Researcher: The target is an aminoglycoside 6-adenylyltransferase from Weeksellaceae, possibly just one domain of it.

Target sequence: MTQLQMINKTKSIAQQDENVSAVFMYGSFTKSEGDKYSDIEFYIFLKNKENFSSEKWVNQIHPVALYFTNEYGSEVAIFENMVRGEYHF

Starting minibinder: GELEFEAEGDDAIFFFIKEDDPKELGAIVLEIISILAKKQGEEEVDLSEITEEIDADEVFNLVRSLLKKLAEENDDGFWSRMLENFDSLRQ

This is the structural model for those sequences.
């Protein structure tokens, strides 16, 4: 899975999910070598957070190799293809 | 309504919003703008004025005022395009 495919899949899954009210992303993938590896941040707005599992949701996009919450509360996914994404719920 | 934004350039940003309630739609747009403004180095947007007591017209006016201020303070066109897209949502 490429980074662009991850972005498109995230949008598609979020659009079909009735619990998702809004999505935007932040980042760049048109830049020099340094930006080729920059993180893509997704902001996912939920109608209801009760019993919501962010890890299960992100696994729908692509199998997740590592999923953790950093010290600032941001949830980071490293997918099995080594693509990295940051998801904010 | 559904809102889709596409921004061209180095920080390509796309989103859509699936909220039909005008008050909730305005609140979501304000939060998105606050997040984006922070990333662009602008002052953090104060969202404390969005309460259960504020009506949809008041929320839309706050959003419009904020976008207009941001568009005047920046000449890269990003916020002007956001303002135009927001105005197209007012039916």
């Amino acid at each position: 899975m490429t980074q662009l495919q991850m972005i498109n899949k995230t949008k598609s899954i979020a659009q079909q999910d009735e619990n998702v009210s809004a999505v935007f992303m932040y980042g760049s993938f048109t830049k020099s070598e340094g930006d080729k590896y920059s993180d893509i941040e997704f902001y996912i707005f939920l109608k209801n957070k009760e019993n919501f599992s962010s890890e299960k949701w992100v696994n729908q996009i692509h199998p997740v190799a590592l999923y953790f919450t950093n010290e600032y509360g941001s949830e980071v996914a490293i997918f099995e293809n080594m693509v990295r994404g940051e998801y904010h719920f | 309504g559904e809102l889709e934004f596409e921004a061209e350039g180095d920080d390509a940003i796309f989103f859509f919003i699936k909220e039909d309630d005008p008050k909730e739609l305005g609140a979501i747009v304000l939060e998105i703008i606050s997040i984006l403004a922070k990333k662009q180095g602008e002052e953090e947007v104060d969202l404390s004025e969005i309460t259960e007591e504020i009506d949809a017209d008041e929320v839309f006016n706050l959003v419009r005022s904020l976008l207009k201020k941001l568009a005047e303070e920046n000449d890269d066109g990003f916020w002007s395009r956001m303002l135009e897209n927001f105005d197209s949502l007012r039916q």

Modeller: All structures and binding outcomes here are computed, and none is measured.

Researcher: The first round is F15P+I17M+E31N. The binder's Phe15 and Ile17, in its second strand, touch the target's Val23 and Ala22 respectively, and Glu31, in its first helix, touches target Phe45. Do these mutations strengthen or weaken the complex?

Modeller: They are predicted to weaken it. Pro15 meets the target's Lys11, Val23 and Phe24, and the other two keep their partners, but binder Asp11 loses target Tyr26. Proline lacks a backbone NH and suits strands poorly, making it a suspect, though the mutations aren't separated.

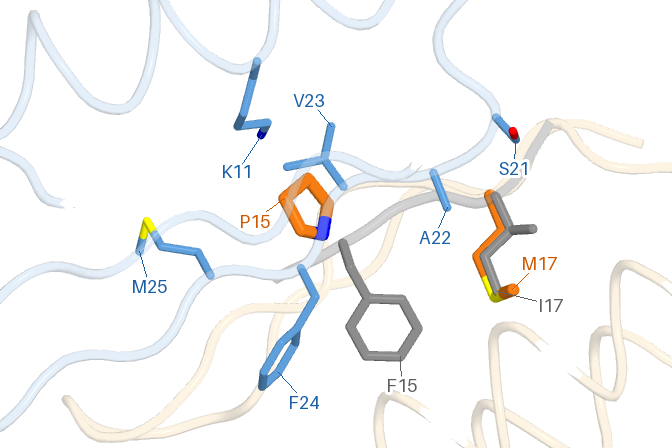
F15P and I17M near target Lys11 and Ala22 to Phe24, with old side chains gray, new ones orange and target residues blue. These views use one predicted model apiece and draw its polar contacts as dashes; a bond that most other predictions lack is treated as absent in the text.

Researcher: Back on the starting design, binder Asp10 grazes target Thr30 and Lys31, Asp11 rests on target Tyr26, and Ala12 grazes target Met25. With D10E+D11E+A12H, is binding tightened or loosened?

Modeller: Seemingly neither, in the prediction. Glu10 has no lasting partner, Glu11 hydrogen-bonds to target Tyr26 and pairs backbones with Gly27, and His12 meets target Phe24. These new contacts bring no net gain, so the starting design stays.

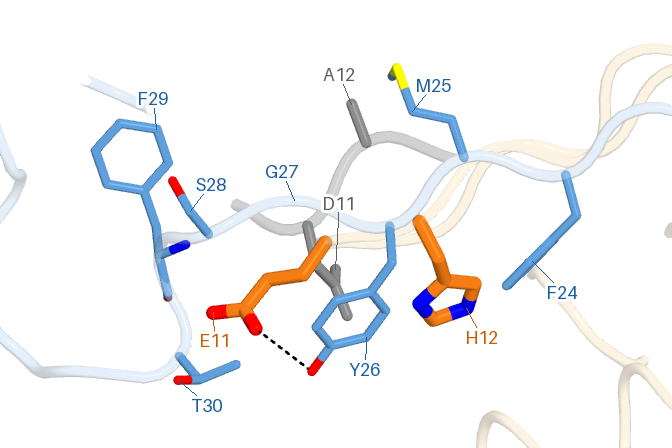
D11E and A12H beside the target stretch from Phe24 to Thr30.

Researcher: Does E31P, at the helix position touching target Phe45, make the binder less effective?

Modeller: Yes, far less effective by prediction, and the variant cannot be placed on the target with confidence. Proline probably disrupts the backbone hydrogen bonding of the helix, which also presents binder Ile28, Ile32 and Ile35 to the target.

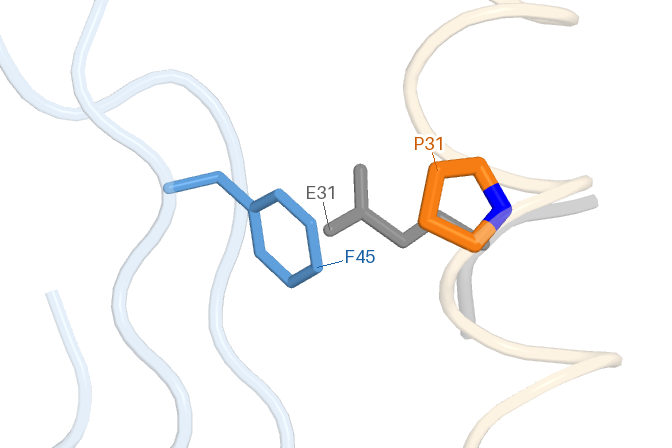
E31P beside target Phe45.

Researcher: Binder Ala12 skims target Met25, Glu31 touches Phe45, and Ile32 touches both Phe24 and Phe45. True or false: A12I+E31V+I32V would favor binding.

Modeller: False; it is predicted to disfavor binding heavily, and no reliable bound arrangement emerges. Valine is a relatively poor helix former, so two in a row may unsettle the helix, but Ile12 could also be responsible.

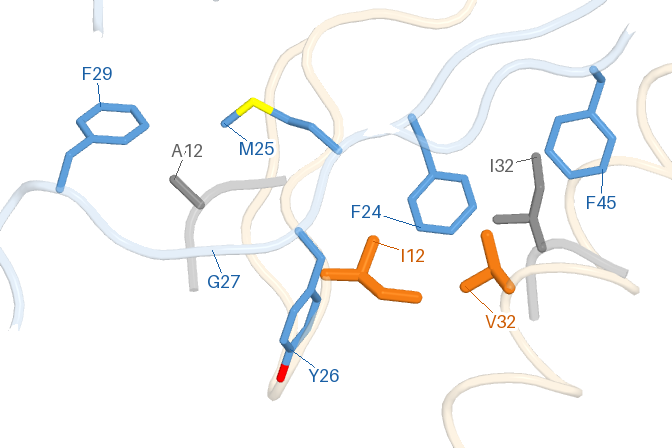
A12I and I32V, laid onto the earlier design's pose, near target Phe24, Met25, Gly27 and Phe45.

Researcher: The binder's Ile35, in the same helix, lies against target Phe24 and Tyr43. True or false: I35T would cost some binding.

Modeller: True, predicted binding is lost. Thr35 still reaches target Tyr43 but no longer Phe24. The smaller, more polar side chain probably covers this aromatic patch less well than isoleucine does.

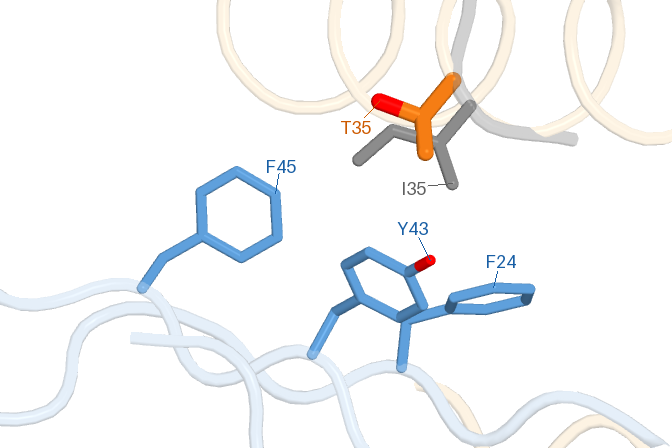
I35T with target Phe24, Tyr43 and Phe45.

Researcher: Binder Glu4 has no regular partner, Glu19 brushes target Ser21 and Lys47, and Ile32 sits against target Phe24 and Phe45. Is E4D+E19R+I32V better, worse or the same as the best design so far?

Modeller: Worse, as modelled. Asp4 and Arg19 make no lasting contact, and Val32 keeps both rings. Binder Glu24 gains a hydrogen bond to target Ser21, while Asp11 loses target Tyr26. A positive charge near target Lys47 or a poorer helix former might hurt, but neither is isolated.

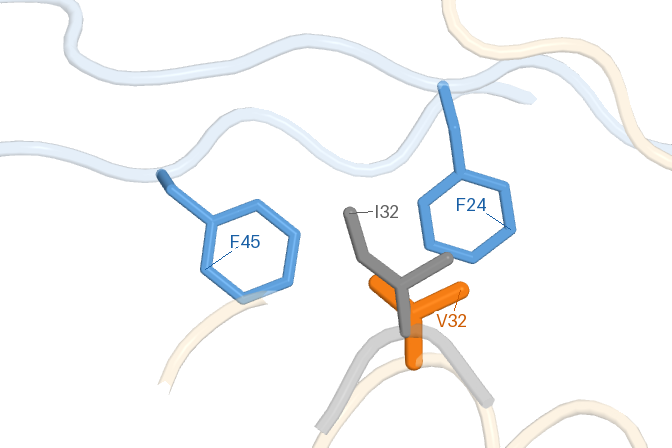
I32V with target Phe24 and Phe45.

Researcher: Binder Glu2 hydrogen-bonds to target Gln15, Ile35 touches target Phe24 and Tyr43, and Leu36 touches Phe24 and Tyr26. Does E2Y+I35F+L36E strengthen or weaken the complex?

Modeller: It weakens the predicted complex, and the binder's placement becomes uncertain. Glu36 would bring charge to an aromatic surface, Phe35 might crowd it, and Tyr2 might give up the hydrogen bond. Any of these could contribute.

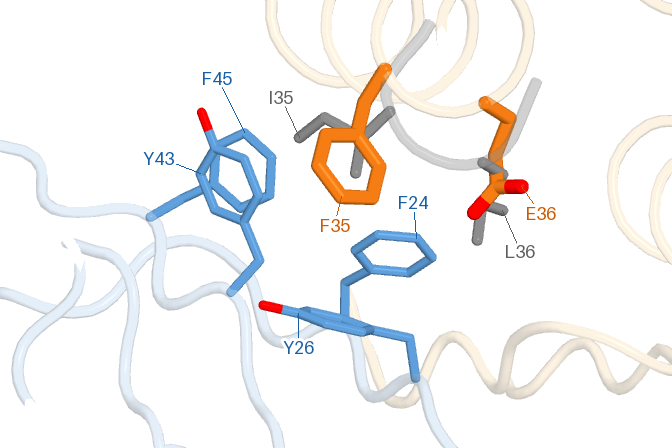
I35F and L36E among target Phe24, Tyr26, Tyr43 and Phe45.

Researcher: Ile13, in the binder's second strand, only brushes target Phe24 and Met25. With I13M, is binding tightened or loosened?

Modeller: Neither, by the look of the prediction. Met13 reaches target Tyr26, but a flexible side chain loses freedom on binding, which may offset the contact. The starting design remains the best so far.

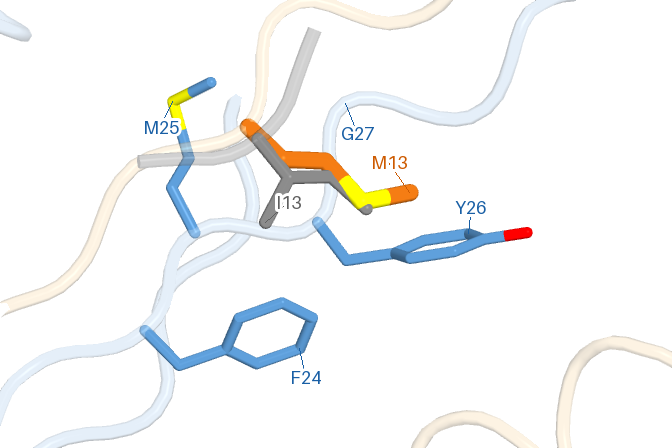
I13M beside target Phe24 to Gly27.

Researcher: Besides that lightly engaged Ile13, the binder has Ile17 on target Ala22 and Ile35 on target Phe24 and Tyr43. Does I13A+I17T+I35N make it less effective?

Modeller: Yes, it is expected to bind less well. Ala13 touches target Tyr26, and Thr17 keeps Ala22 while hydrogen-bonding to the Ser21 backbone. Asn35 holds only Tyr43, and binder Asp11, Leu36 and Lys39 all lose target Tyr26. The loss of Phe24 at position 35 echoes I35T, though the other mutations may share the blame.

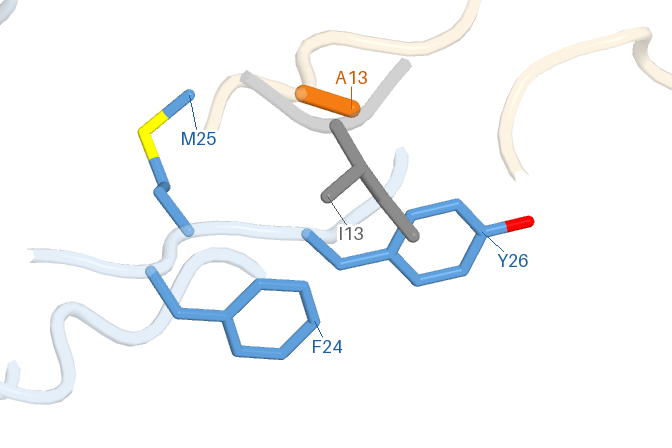
I13A beside target Phe24, Met25 and Tyr26.

Researcher: Binder Lys39 lies against target Tyr26 and Tyr43 and forms a salt bridge with Glu41. Ile13 skims target Phe24 and Met25, and Ile32 touches Phe24 and Phe45. True or false: I13T+I32S+K39H would favor binding.

Modeller: False; predicted binding is about unchanged. Thr13 pairs backbones with target Met25, and Ser32 keeps only Phe24. His39 retains both tyrosines and hydrogen-bonds to Tyr43, without the salt bridge. Gains may balance losses, and in this combination neither Ile32 nor Lys39 is essential.

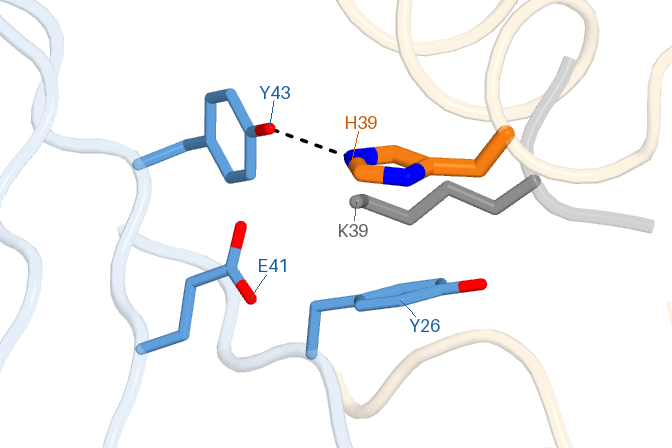
K39H with target Tyr26, Glu41 and Tyr43.

Researcher: True or false: I32D, replacing the isoleucine against target Phe24 and Phe45, would cost some binding.

Modeller: True, the predicted loss is large, and no dependable complex forms. Since serine is tolerated here in the previous combination, charge looks a likelier problem than size. Aspartate would have to shed water against two nonpolar rings, and it also forms helices poorly.

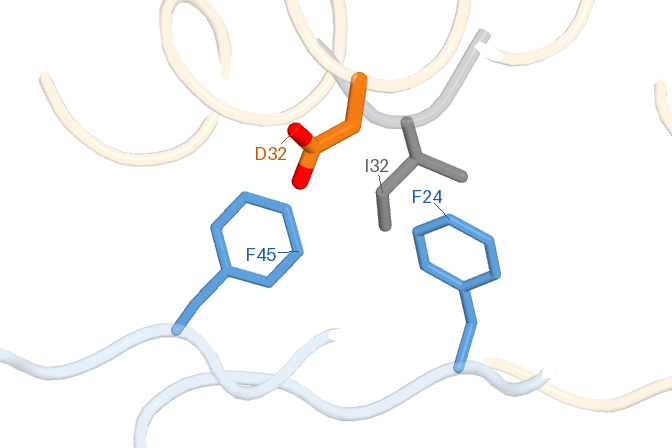
I32D, laid onto the earlier design's pose, with target Phe24 and Phe45.

Researcher: Asp10, in a binder loop, just grazes target Thr30 and Lys31. Is D10L better, worse or the same?

Modeller: The same, by prediction. Leu10 only skims target Lys31, while binder Ala12 picks up target Phe24 and binder Phe16 picks up Ser21. The leucine apparently finds little surface to bury, and it is not kept.

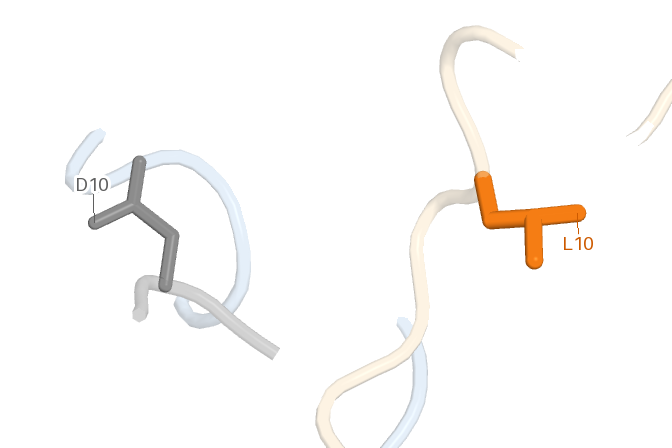
D10L, with the old binder laid onto the new pose and no target residue close enough to draw.

Researcher: Gln40, in the binder's first helix, makes glancing contact with target Tyr26. Does Q40A strengthen or weaken the complex?

Modeller: It does neither in the model. Ala40 has no lasting target contact, so the glutamine probably contributes little. The starting design still stands.

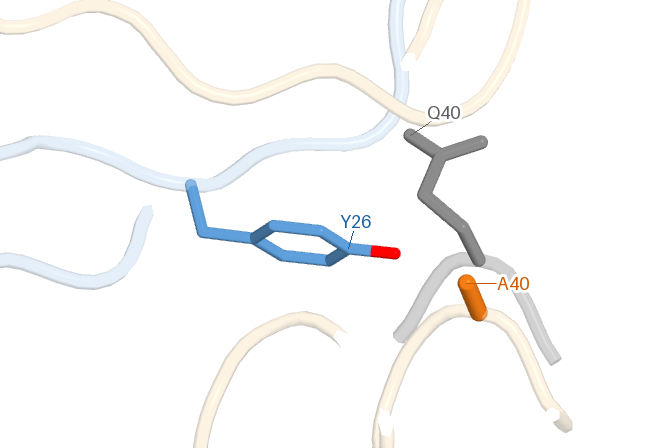
Q40A near target Tyr26.

Researcher: Ala12, in the binder's second strand, hardly reaches target Met25. With A12E, is binding tightened or loosened?

Modeller: Tightened, by the look of the prediction, and this becomes the best design so far. Glu12 pairs backbones with target Gly27, forms a salt bridge with Lys36, and both touches and hydrogen-bonds to Tyr37. Binder Asp10 gains a backbone bond to target Phe29, and Asp11 a hydrogen bond to Tyr26. Glutamate seems to have the reach and charge to engage the target's Lys36 loop, anchoring this end of the strand.

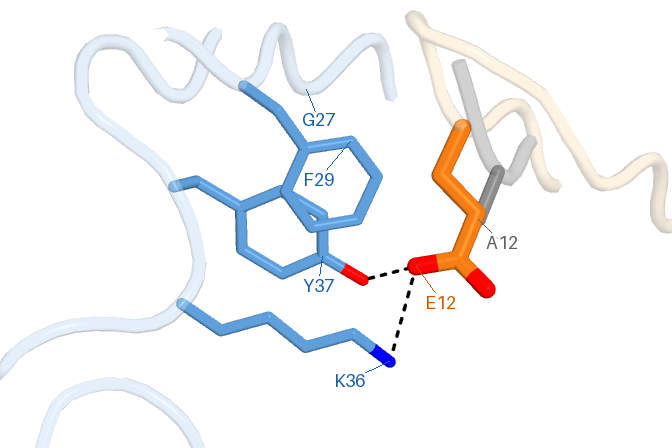
A12E with target Gly27, Phe29, Lys36 and Tyr37.

Researcher: With Glu12 in place, binder Ile13 now rests on target Phe24 and Tyr26. Does I13V make the binder less effective?

Modeller: No, it is predicted to be more effective, and Val13 is carried forward with Glu12. It keeps only target Tyr26, while binder Glu8 gains a salt bridge to target Lys36. Valine suits strands, and its smaller size may let this region settle better, though that is an inference.

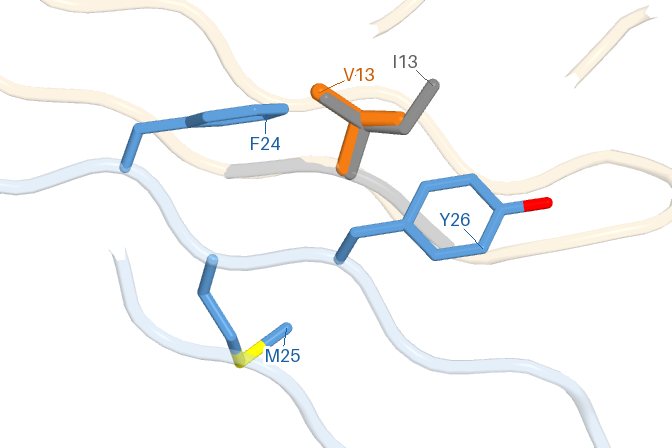
I13V beside target Phe24, Met25 and Tyr26.

Researcher: In this design, binder Asp10 brushes target Phe29. True or false: relative to the best design so far, D10E would favor binding.

Modeller: False; computed binding is essentially unaffected. Glu10 brushes the same residue, so the extra length seems to reach nothing useful. Asp10 stays.

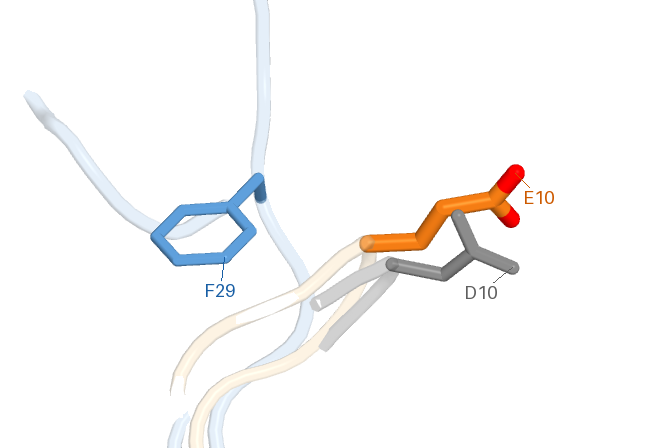
D10E near target Phe29.

Researcher: Glu19, in the loop after the binder's second strand, lightly touches target Ser21 and Lys47. True or false: E19D would cost some binding.

Modeller: True, the model has it losing binding. Asp19 grazes only Ser21, and binder Glu12 loses a contact with target Met25, although binder Phe16 gains Ala14 and Val23. The shorter acid may hold its charge farther from target Lys47, but such faint contacts don't fully explain the result.

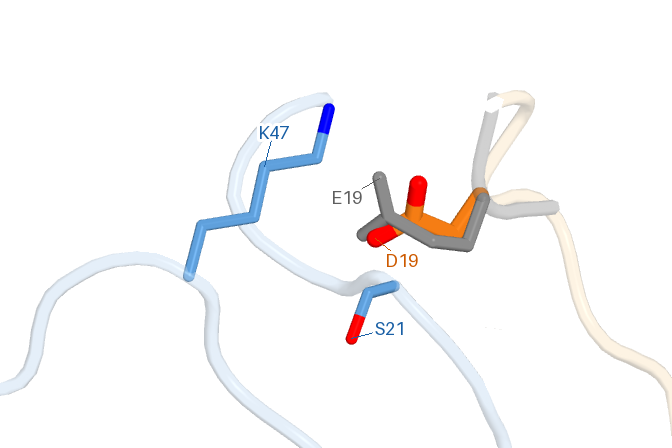
E19D with target Ser21 and Lys47.

Researcher: Binder Glu12 now touches target Met25, Phe29 and Tyr37, and bonds to Gly27, Lys36 and Tyr37. Is E12F better, worse or the same as the best design so far?

Modeller: Worse, by prediction. Phe12 merely skims target Met25 and Tyr26. Binder Glu8 also loses its salt bridge to target Lys36, and Asp11 loses its hydrogen bond to Tyr26 and its contact with Ser28. A ring cannot replace the carboxylate's polar bonds, which seem to hold the neighbours in place too. Glu12 stays.

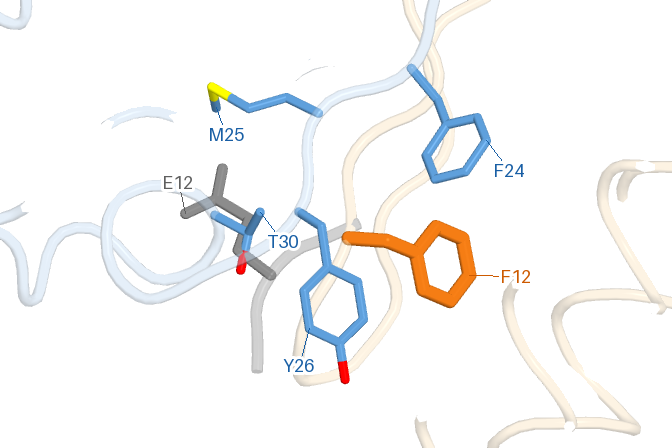
E12F, with the old binder laid onto the new pose, near target Phe24, Met25, Tyr26 and Thr30.

Researcher: Binder Gly1 has no regular partner, Phe16 touches target Gln15 and pairs backbones with Val23, and Ile17 touches target Ala22. Does G1S+F16L+I17V strengthen or weaken the complex?

Modeller: It strengthens the predicted complex and becomes the best design so far. Ser1 stays free, Leu16 and Val17 keep the same partners, and binder Ile28 loses a contact with target Ala22. The contacts don't explain the gain. Smaller side chains may fit better along the strand, but no single mutation can take the credit.

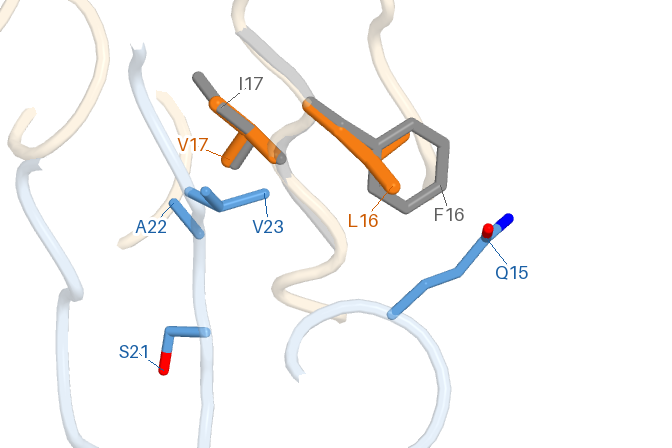
F16L and I17V with target Gln15, Ser21, Ala22 and Val23.

Researcher: Which design is best overall?

Modeller: The one carrying G1S+A12E+I13V+F16L+I17V. It is predicted to bind far better than the start, with a confidently modelled interface.

Final sequence: SELEFEAEGDDEVFFLVKEDDPKELGAIVLEIISILAKKQGEEEVDLSEITEEIDADEVFNLVRSLLKKLAEENDDGFWSRMLENFDSLRQ

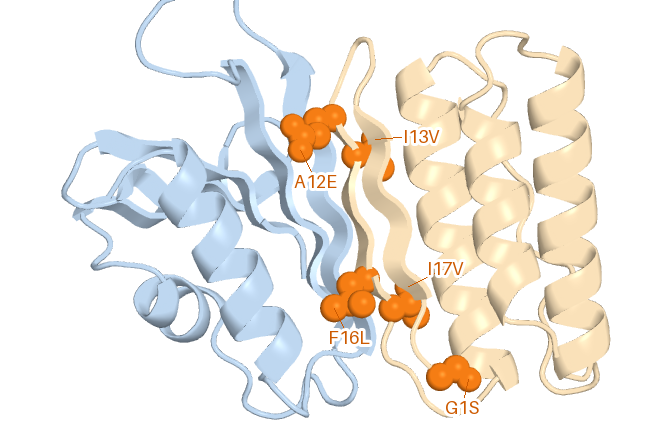
The final complex, with the target pale blue, the binder pale orange and side chains that differ from the start as orange spheres.

Researcher: What does this target want from a binder?

Modeller: The predictions favor a strand that pairs with the target's own, with binder Glu12, Phe14, Leu16 and Lys18 bonding to the backbone of target Gly27, Met25, Val23 and Ser21 respectively. At one end, binder Lys18 also bonds to the target backbone around Ala14 to Val20. At the other, glutamate is favored at binder position 12, facing target Lys36 and Tyr37 with support from binder Glu8 and Asp11. Modest nonpolar side chains suit binder positions 13, 16 and 17, though the last two improve only as part of a group.

They also favor an intact helix over the target's Phe24, Tyr26, Tyr43 and Phe45, presenting binder Ile28, Ile32, Ile35 and Leu36, with Lys39 reaching target Glu41. Binder positions 10 and 40 look tolerant of the changes tried. The predictions argue against proline at binder position 31, aspartate at 32, a small polar residue at 35, phenylalanine in place of Glu12, and shortening Glu19.